Engineer: The target is an archaeal adenylate kinase: MGPSCVLAVSGTPGTGKTHLCAELALHGWSVLSLADLARQHGCIGAMDEKDDAAPIDVHRLADAWSPPVEGRWLVDGHLAHLLDADGIVLLRCAPAQLEQRLLERGYAKGKVQANVEWEMLAGHWSELMEFEIERPLLELDAGSMTIAELVERISAWVEAGLSGPSTAEQAAAAIDWLAESSN

The starting minibinder is: MSGRKLTKEIILKALEANAYFIDRLRDYVSDLDEAVDIVSNALSLSFRDYGYVSDDDDLEQVREVVREFLEQ

Structure prediction before any mutation:
């Protein structure tokens, strides 16, 4: 068994976090859902019947949750990067592809638009910088990679000890959906 | 949510953390009202996730601060 490790798998809804986590589970990882953790710690609100979702008090959860010390674990959730994990896998997805996925998921138009705009503005990077989160991070374009390629990249990164440039250095090279060569 | 209060300072901090991509947005969206809508929708989604949004007054505050930020 390889070294113990806890990874936060984060990204805008529709980037494929849950599918990736399910595939990684075939490779020795155990999966924790952010929603289940929030429920276990009393950090989940009443179900919003209109949106078929319950809000999560993620800041309180981050204060209350102690990550597992043994084994290989994934925390699956669009706010998982706020939790005290060993590393962050940040999934990105091109806005047009994300829009299609969220519409197919049945999101209301306003909710689709807000999430697409959040991804277009690299909102997760803004949160990492705003909250001064400096943990090993691997940013992946999930819309342009197969599930097998994603699994391989993450596995290699873990075997290399989560090595790589600092979060601040990676922010300078973050995927920029607004940058197009056809200007 | 903990009942956290949304303030101009909190909104400005989020805007400054995203300033690079917001500046990039203005290269492609010249209409101020459209840019305010995009940035405000994205930030309001985030503030709702963090428990800062209690009512429509909070959303209007986001929009007002975003407009000020983009007008400078």
């Amino acid at each position: 068994m390889g070294p113990s490790c806890v990874l936060a798998v984060s990204g805008t809804p529709g980037t494929g976090k849950t599918h990736l986590c399910a595939e990684l589970a075939l490779h020795g990882w155990s999966v924790l859902s952010l929603a289940d953790l929030a429920r276990q710690h009393g950090c989940i609100g009443a179900m919003d019947e209109k949106d078929d979702a319950a809000p999560i008090d993620v800041h309180r959860l981050a204060d209350a949750w102690s990550p597992p010390v043994e084994g290989r674990w994934l925390v699956d959730g669009h706010l998982a990067h706020l939790l005290d994990a060993d590393g962050i896998v940040l999934l990105r997805c091109a806005p047009a592809q994300l829009e299609q996925r969220l519409l197919e998921r049945g999101y209301a138009k306003g909710k689709v638009q807000a999430n697409v705009e959040w991804e277009m503005l690299a909102g997760h990077w803004s949160e990492l910088m705003e909250f001064e989160i400096e943990r090993p991070l691997l940013e992946l374009d999930a819309g342009s990679m197969t599930i097998a390629e994603l699994v391989e990249r993450i596995s290699a990164w873990v075997e290399a000890g989560l090595s790589g440039p600092s979060t601040a250095e990676q922010a300078a090279a973050a995927i920029d959906w607004l940058a197009e060569s056809s200007n | 949510m903990s009942g956290r209060k949304l303030t101009k300072e909190i909104i400005l901090k989020a805007l400054e953390a995203n300033a690079y991509f917001i500046d990039r947005l203005r290269d492609y969206v010249s209409d101020l009202d459209e840019a305010v809508d995009i940035v405000s929708n994205a930030l309001s989604l985030s503030f709702r996730d963090y428990g800062y949004v209690s009512d429509d007054d909070d959303l209007e505050q986001v929009r007002e601060v975003v407009r000020e930020f983009l007008e400078q």

Analyst: Every structure and outcome here comes from a computer prediction, with nothing measured in a lab.

Engineer: What does N18R do to the binder?

Analyst: Predicted affinity is much lower. In the binder's first helix, N18 hydrogen-bonds to the target's S126 and the backbone of L121. Arginine lies against the target's W118 and S126 and forms a salt bridge with E130, but both hydrogen bonds go, and binder K13 loses touch with E130. The short amide probably fits here in a way that a new charge pair cannot replace. The starting design remains the baseline.

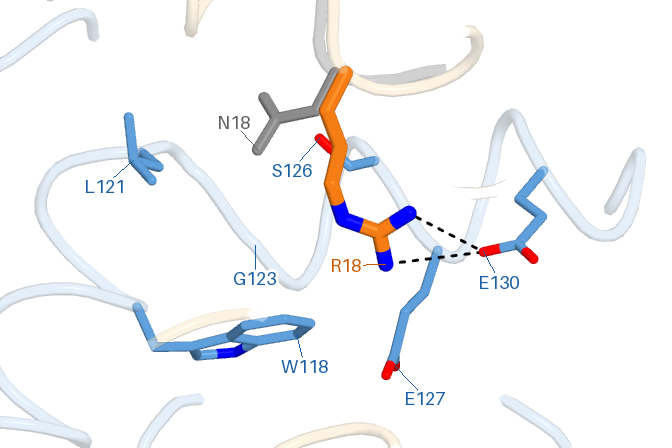
N18R is shown near target L121, S126 and E130, with the old side chain gray, the new one orange and target residues blue. Dashes in these pictures mark polar contacts in a single prediction; only those that persist from model to model count as bonds in the text.

Engineer: How about Y20F, V39S and A42R together?

Analyst: The combination is predicted to impair binding severely. Binder Y20, in the first helix, only grazes target D176, and V39, in the second, only grazes L121. Binder A42 rests against the target's E117 and W118. The mutant has no reliable placement on the target. Arginine may crowd the space alanine occupied, but the three effects cannot be separated.

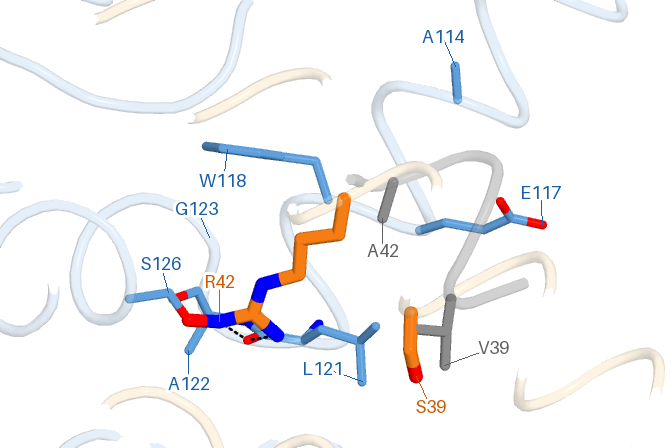
A42R and V39S are shown with target E117, W118 and L121.

Engineer: And I38L on its own?

Analyst: Predicted affinity falls sharply. I38, in the binder's second helix, sits against target E117, and with leucine the complex becomes uncertain. The two side chains are the same size but branch at different carbons, so shape may matter, though that contact hardly explains so large a loss.

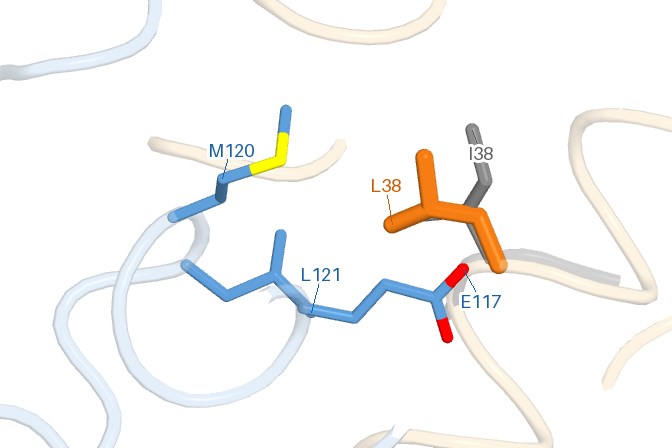
I38L is shown beside target E117, M120 and L121.

Engineer: What happens with A42Y?

Analyst: It is predicted to impair binding greatly. The binder's alanine puts just a methyl group against target E117 and W118, and the tyrosine mutant finds no convincing arrangement. Together with the mutant containing A42R, this suggests there is little room where the two helices meet.

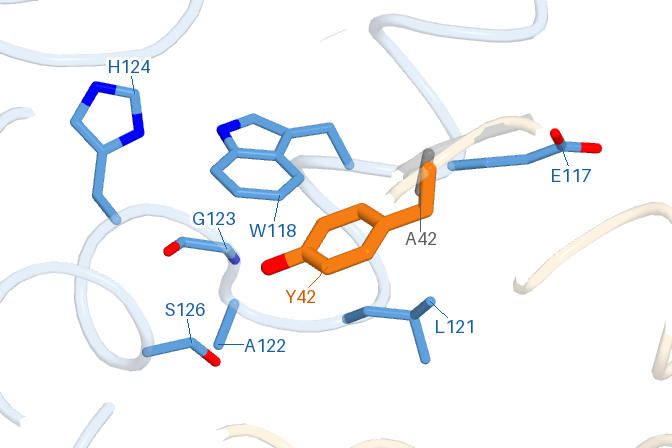
A42Y, laid onto the earlier design's pose, is shown near target E117, W118 and A122.

Engineer: What about K13R, A17R and L25E?

Analyst: Predicted affinity is far lower, and the binder's position is unresolved. All three lie in its first helix, where K13 touches target E130, A17 touches S126 and E130, and L25 covers L121 and L178. Arginine could be too bulky at 17, and glutamate would put a charge against greasy leucines, but no single mutation can be blamed.

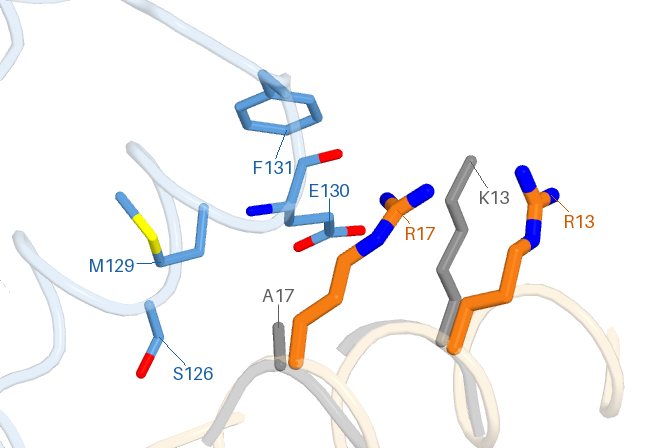
A17R and K13R, laid onto the earlier design's pose, are shown with target S126, M129, E130 and F131.

Engineer: How does N41R fare?

Analyst: Predicted affinity is higher. N41, in the binder's second helix, hydrogen-bonds to target E117. Arginine turns that into a salt bridge and also reaches target Q113, while binder L43 gains contact with W118. Its long, positive side chain seems well matched to this acidic spot. This mutant becomes the baseline.

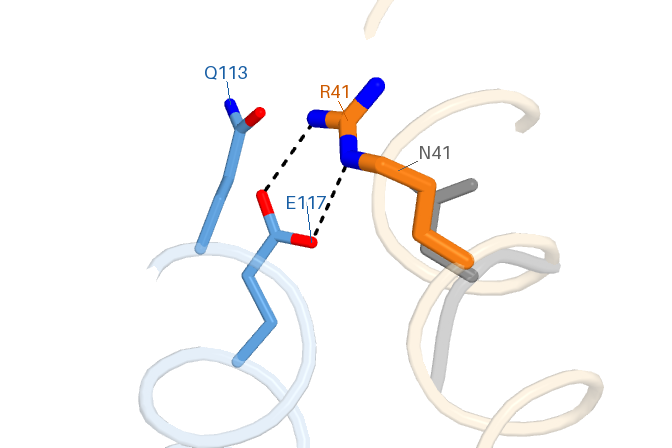
N41R is shown with target Q113 and E117.

Engineer: With R41 in place, what does A17L do?

Analyst: It is predicted to impair binding heavily. Binder A17 fits against the target's S126 and E130, and with leucine no dependable complex emerges. A branched, oily side chain is probably too large for that close, polar surface.

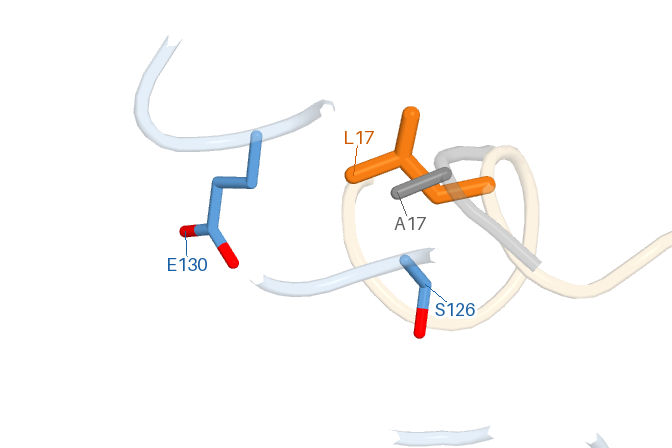
A17L is shown next to target S126 and E130.

Engineer: And A17S?

Analyst: Predicted affinity is essentially unchanged. Serine keeps the contact with target E130 but not S126. The binder also loses hydrogen bonds from N18 to target S126 and from Y28 to the L178 backbone, along with D49's packing against H78, at no evident cost. Being close to alanine in size may be enough. The baseline keeps A17.

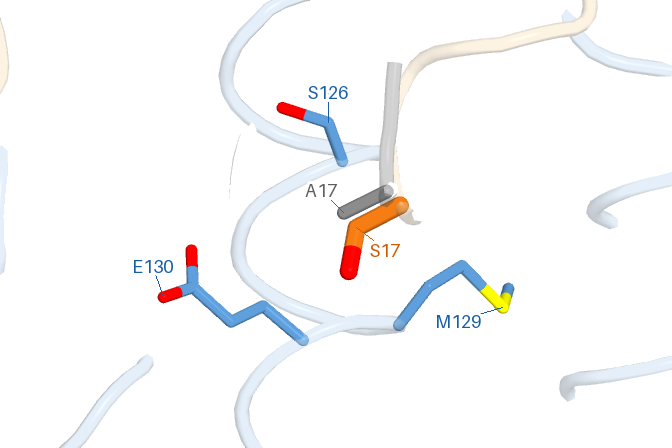
A17S is shown with target S126, M129 and E130.

Engineer: What comes of R24A?

Analyst: A large drop in predicted affinity. From the binder's first helix, R24 reaches a loop near the target's C-terminus, forming a salt bridge with D176, hydrogen-bonding to the L178 backbone and lying against L178 and A179. Alanine has neither the charge nor the reach, and the mutant cannot be placed with confidence. R24 likely anchors this side of the interface.

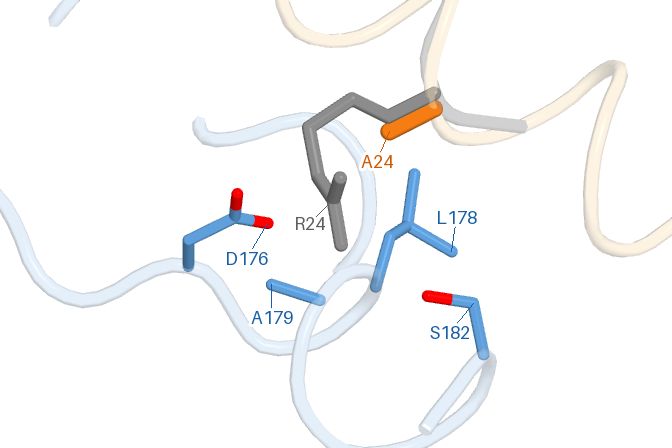
R24A is shown with target D176, L178 and A179.

Engineer: What about A17G?

Analyst: Predicted affinity is much lower. Glycine only brushes the target's S126, M129 and E130. Binder D49 gains a backbone hydrogen bond with target I56, but binder L43 leaves W118, and the N18 and Y28 hydrogen bonds disappear. Serine lost those bonds too, so they are an unlikely explanation. More plausibly, glycine removes useful packing and loosens the helix. Position 17 seems to need a side chain, but a small one.

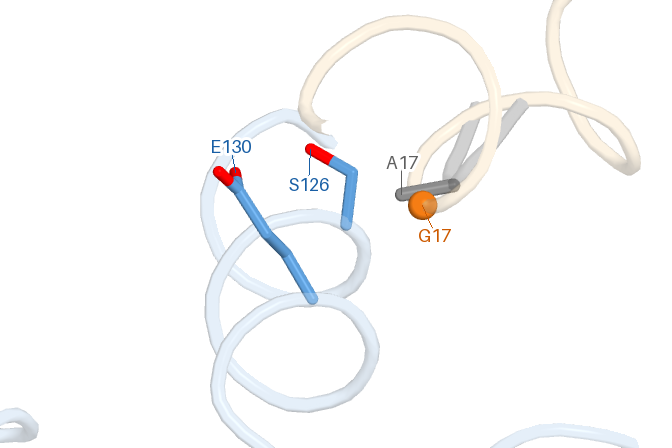
A17G is shown beside target S126 and E130.

Engineer: How do M1F, R41N and D49A behave together?

Analyst: They are predicted to impair binding badly, leaving no trustworthy model of the complex. In the baseline, the binder's N-terminal M1 lies on the target's loop residues C43, I44, G45 and D57. Binder D49, in the second helix, hydrogen-bonds to target H78 and touches L79, and alanine cannot make that bond. R41N undoes the earlier gain at target E117. Those losses could both contribute, and phenylalanine's own effect stays unknown.

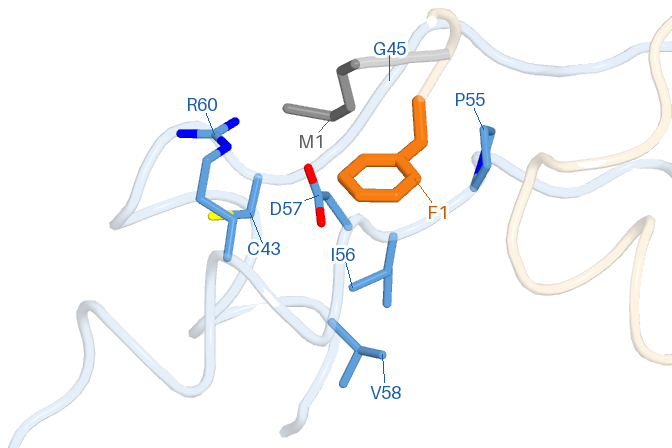
M1F, laid onto the earlier design's pose, is shown with target C43, G45, P55, I56 and D57.

Engineer: And A14H?

Analyst: Predicted affinity drops steeply. A14, in the binder's first helix, hardly reaches target E130, whereas histidine presses against it and forms a hydrogen bond. Meanwhile, binder L43 loses contact with target W118. The ring may nudge the binder out of position, but the contacts do not clearly account for the size of the loss.

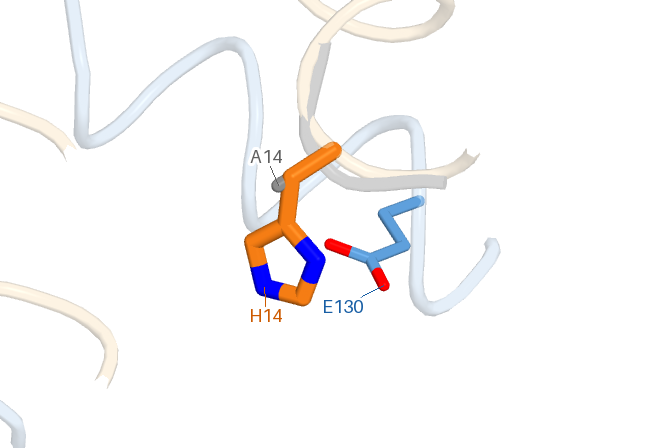
A14H is shown with target E130.

Engineer: What does R41K do?

Analyst: It is predicted to impair binding strongly. Binder R41 pairs with target E117 and lies along Q113, while the lysine mutant has no well-defined docking. Positive charge alone is apparently insufficient. Arginine's flat guanidinium group and the original asparagine's amide may offer hydrogen-bonding geometry that lysine lacks. The baseline still carries only N41R.

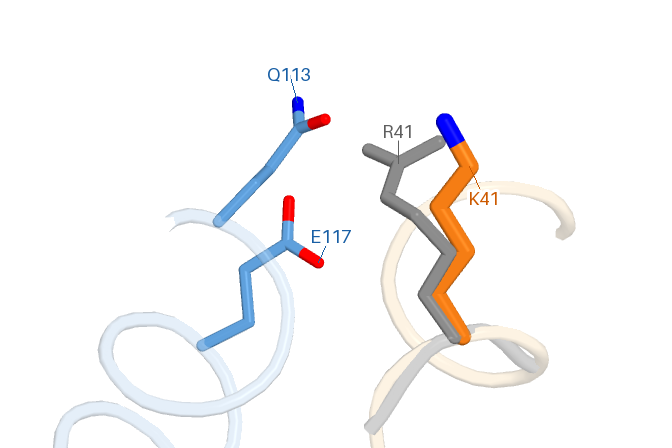
R41K, laid onto the earlier design's pose, is shown with target Q113 and E117.

Engineer: What about Y50R?

Analyst: Predicted affinity is much higher. Y50, at the end of the binder's second helix, sits among the target's V58, H59, L79, L82 and F131 and hydrogen-bonds to E127. Arginine keeps contact with V58, L79 and F131 and forms salt bridges with E127 and E130. Its hydrocarbon stem likely satisfies the greasy part of the site while its tip meets the acids.

Elsewhere, binder R4 gains contact with target D57, binder A17 reaches M129, and binder D49 makes a backbone hydrogen bond with I56. The hydrogen bonds from binder Y28 to L178 and from D49 to H78 are lost. This mutant is the new baseline.

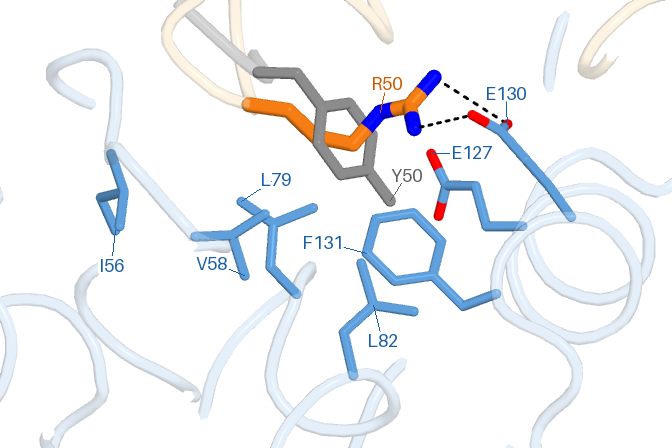
Y50R is shown with target V58, L79, E127, E130 and F131.

Engineer: And M1F, Y28K and S46A on that baseline?

Analyst: Together they are predicted to improve binding. Binder F1 keeps methionine's contacts with target C43, I44 and G45 and also covers P55, I56 and D57. In the first helix, K28 touches target L178 as tyrosine did. In the second, A46 stays against target W118 but gives up serine's hydrogen bond to E127. Binder G51 and Y52 also lose hydrogen bonds, to the target's I56 backbone and H59 respectively.

The ring's broader coverage may help, but none of these mutations appears alone, and M1F was also part of a combination with far lower predicted affinity. All three are carried forward.

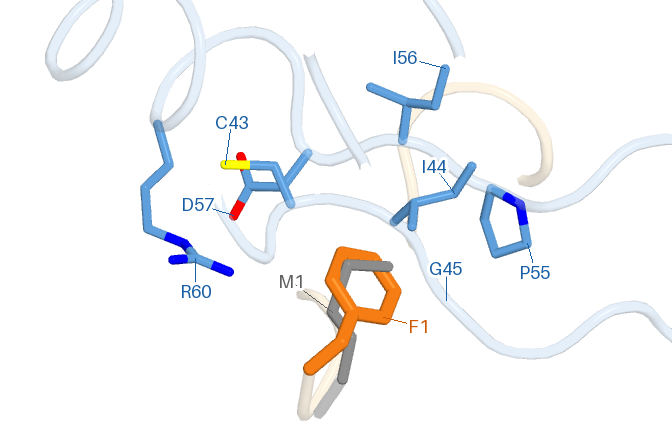
M1F is shown with target C43, I44, G45, P55, I56 and D57.

Engineer: Which design comes out best overall?

Analyst: That last mutant, with M1F, Y28K, N41R, S46A and Y50R. Its interface is confidently modelled, and its predicted affinity is far above the start's. Its sequence is: FSGRKLTKEIILKALEANAYFIDRLRDKVSDLDEAVDIVSRALSLAFRDRGYVSDDDDLEQVREVVREFLEQ

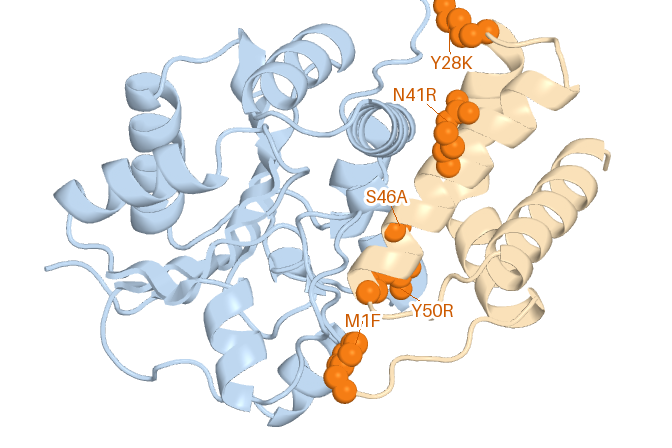
The whole final complex is shown with the target pale blue, the binder pale orange and the side chains that differ from the start as orange spheres.

Engineer: So what does this target want from a binder?

Analyst: The predictions favor arginines placed against its acidic residues: binder R24 at D176, R41 at E117 and R50 at E127, where the stem also packs against V58, L79 and F131. They favor small side chains where the helices come close, with alanine or serine at binder position 17 and alanine at 14 and 42, along with asparagine at 18 for hydrogen bonding and isoleucine at 38. Binder F21 and L25 provide hydrophobic cover for target L121, though neither is tested alone, and F1, K28 and A46 are supported only as a set.

The predictions argue against bulk at binder positions 14, 17 and 42, glycine at 17 and trimming R24. They also caution against assuming that similar residues are interchangeable, as with I38L and R41K, or that a new salt bridge or hydrogen bond will pay off when it disturbs the surrounding fit.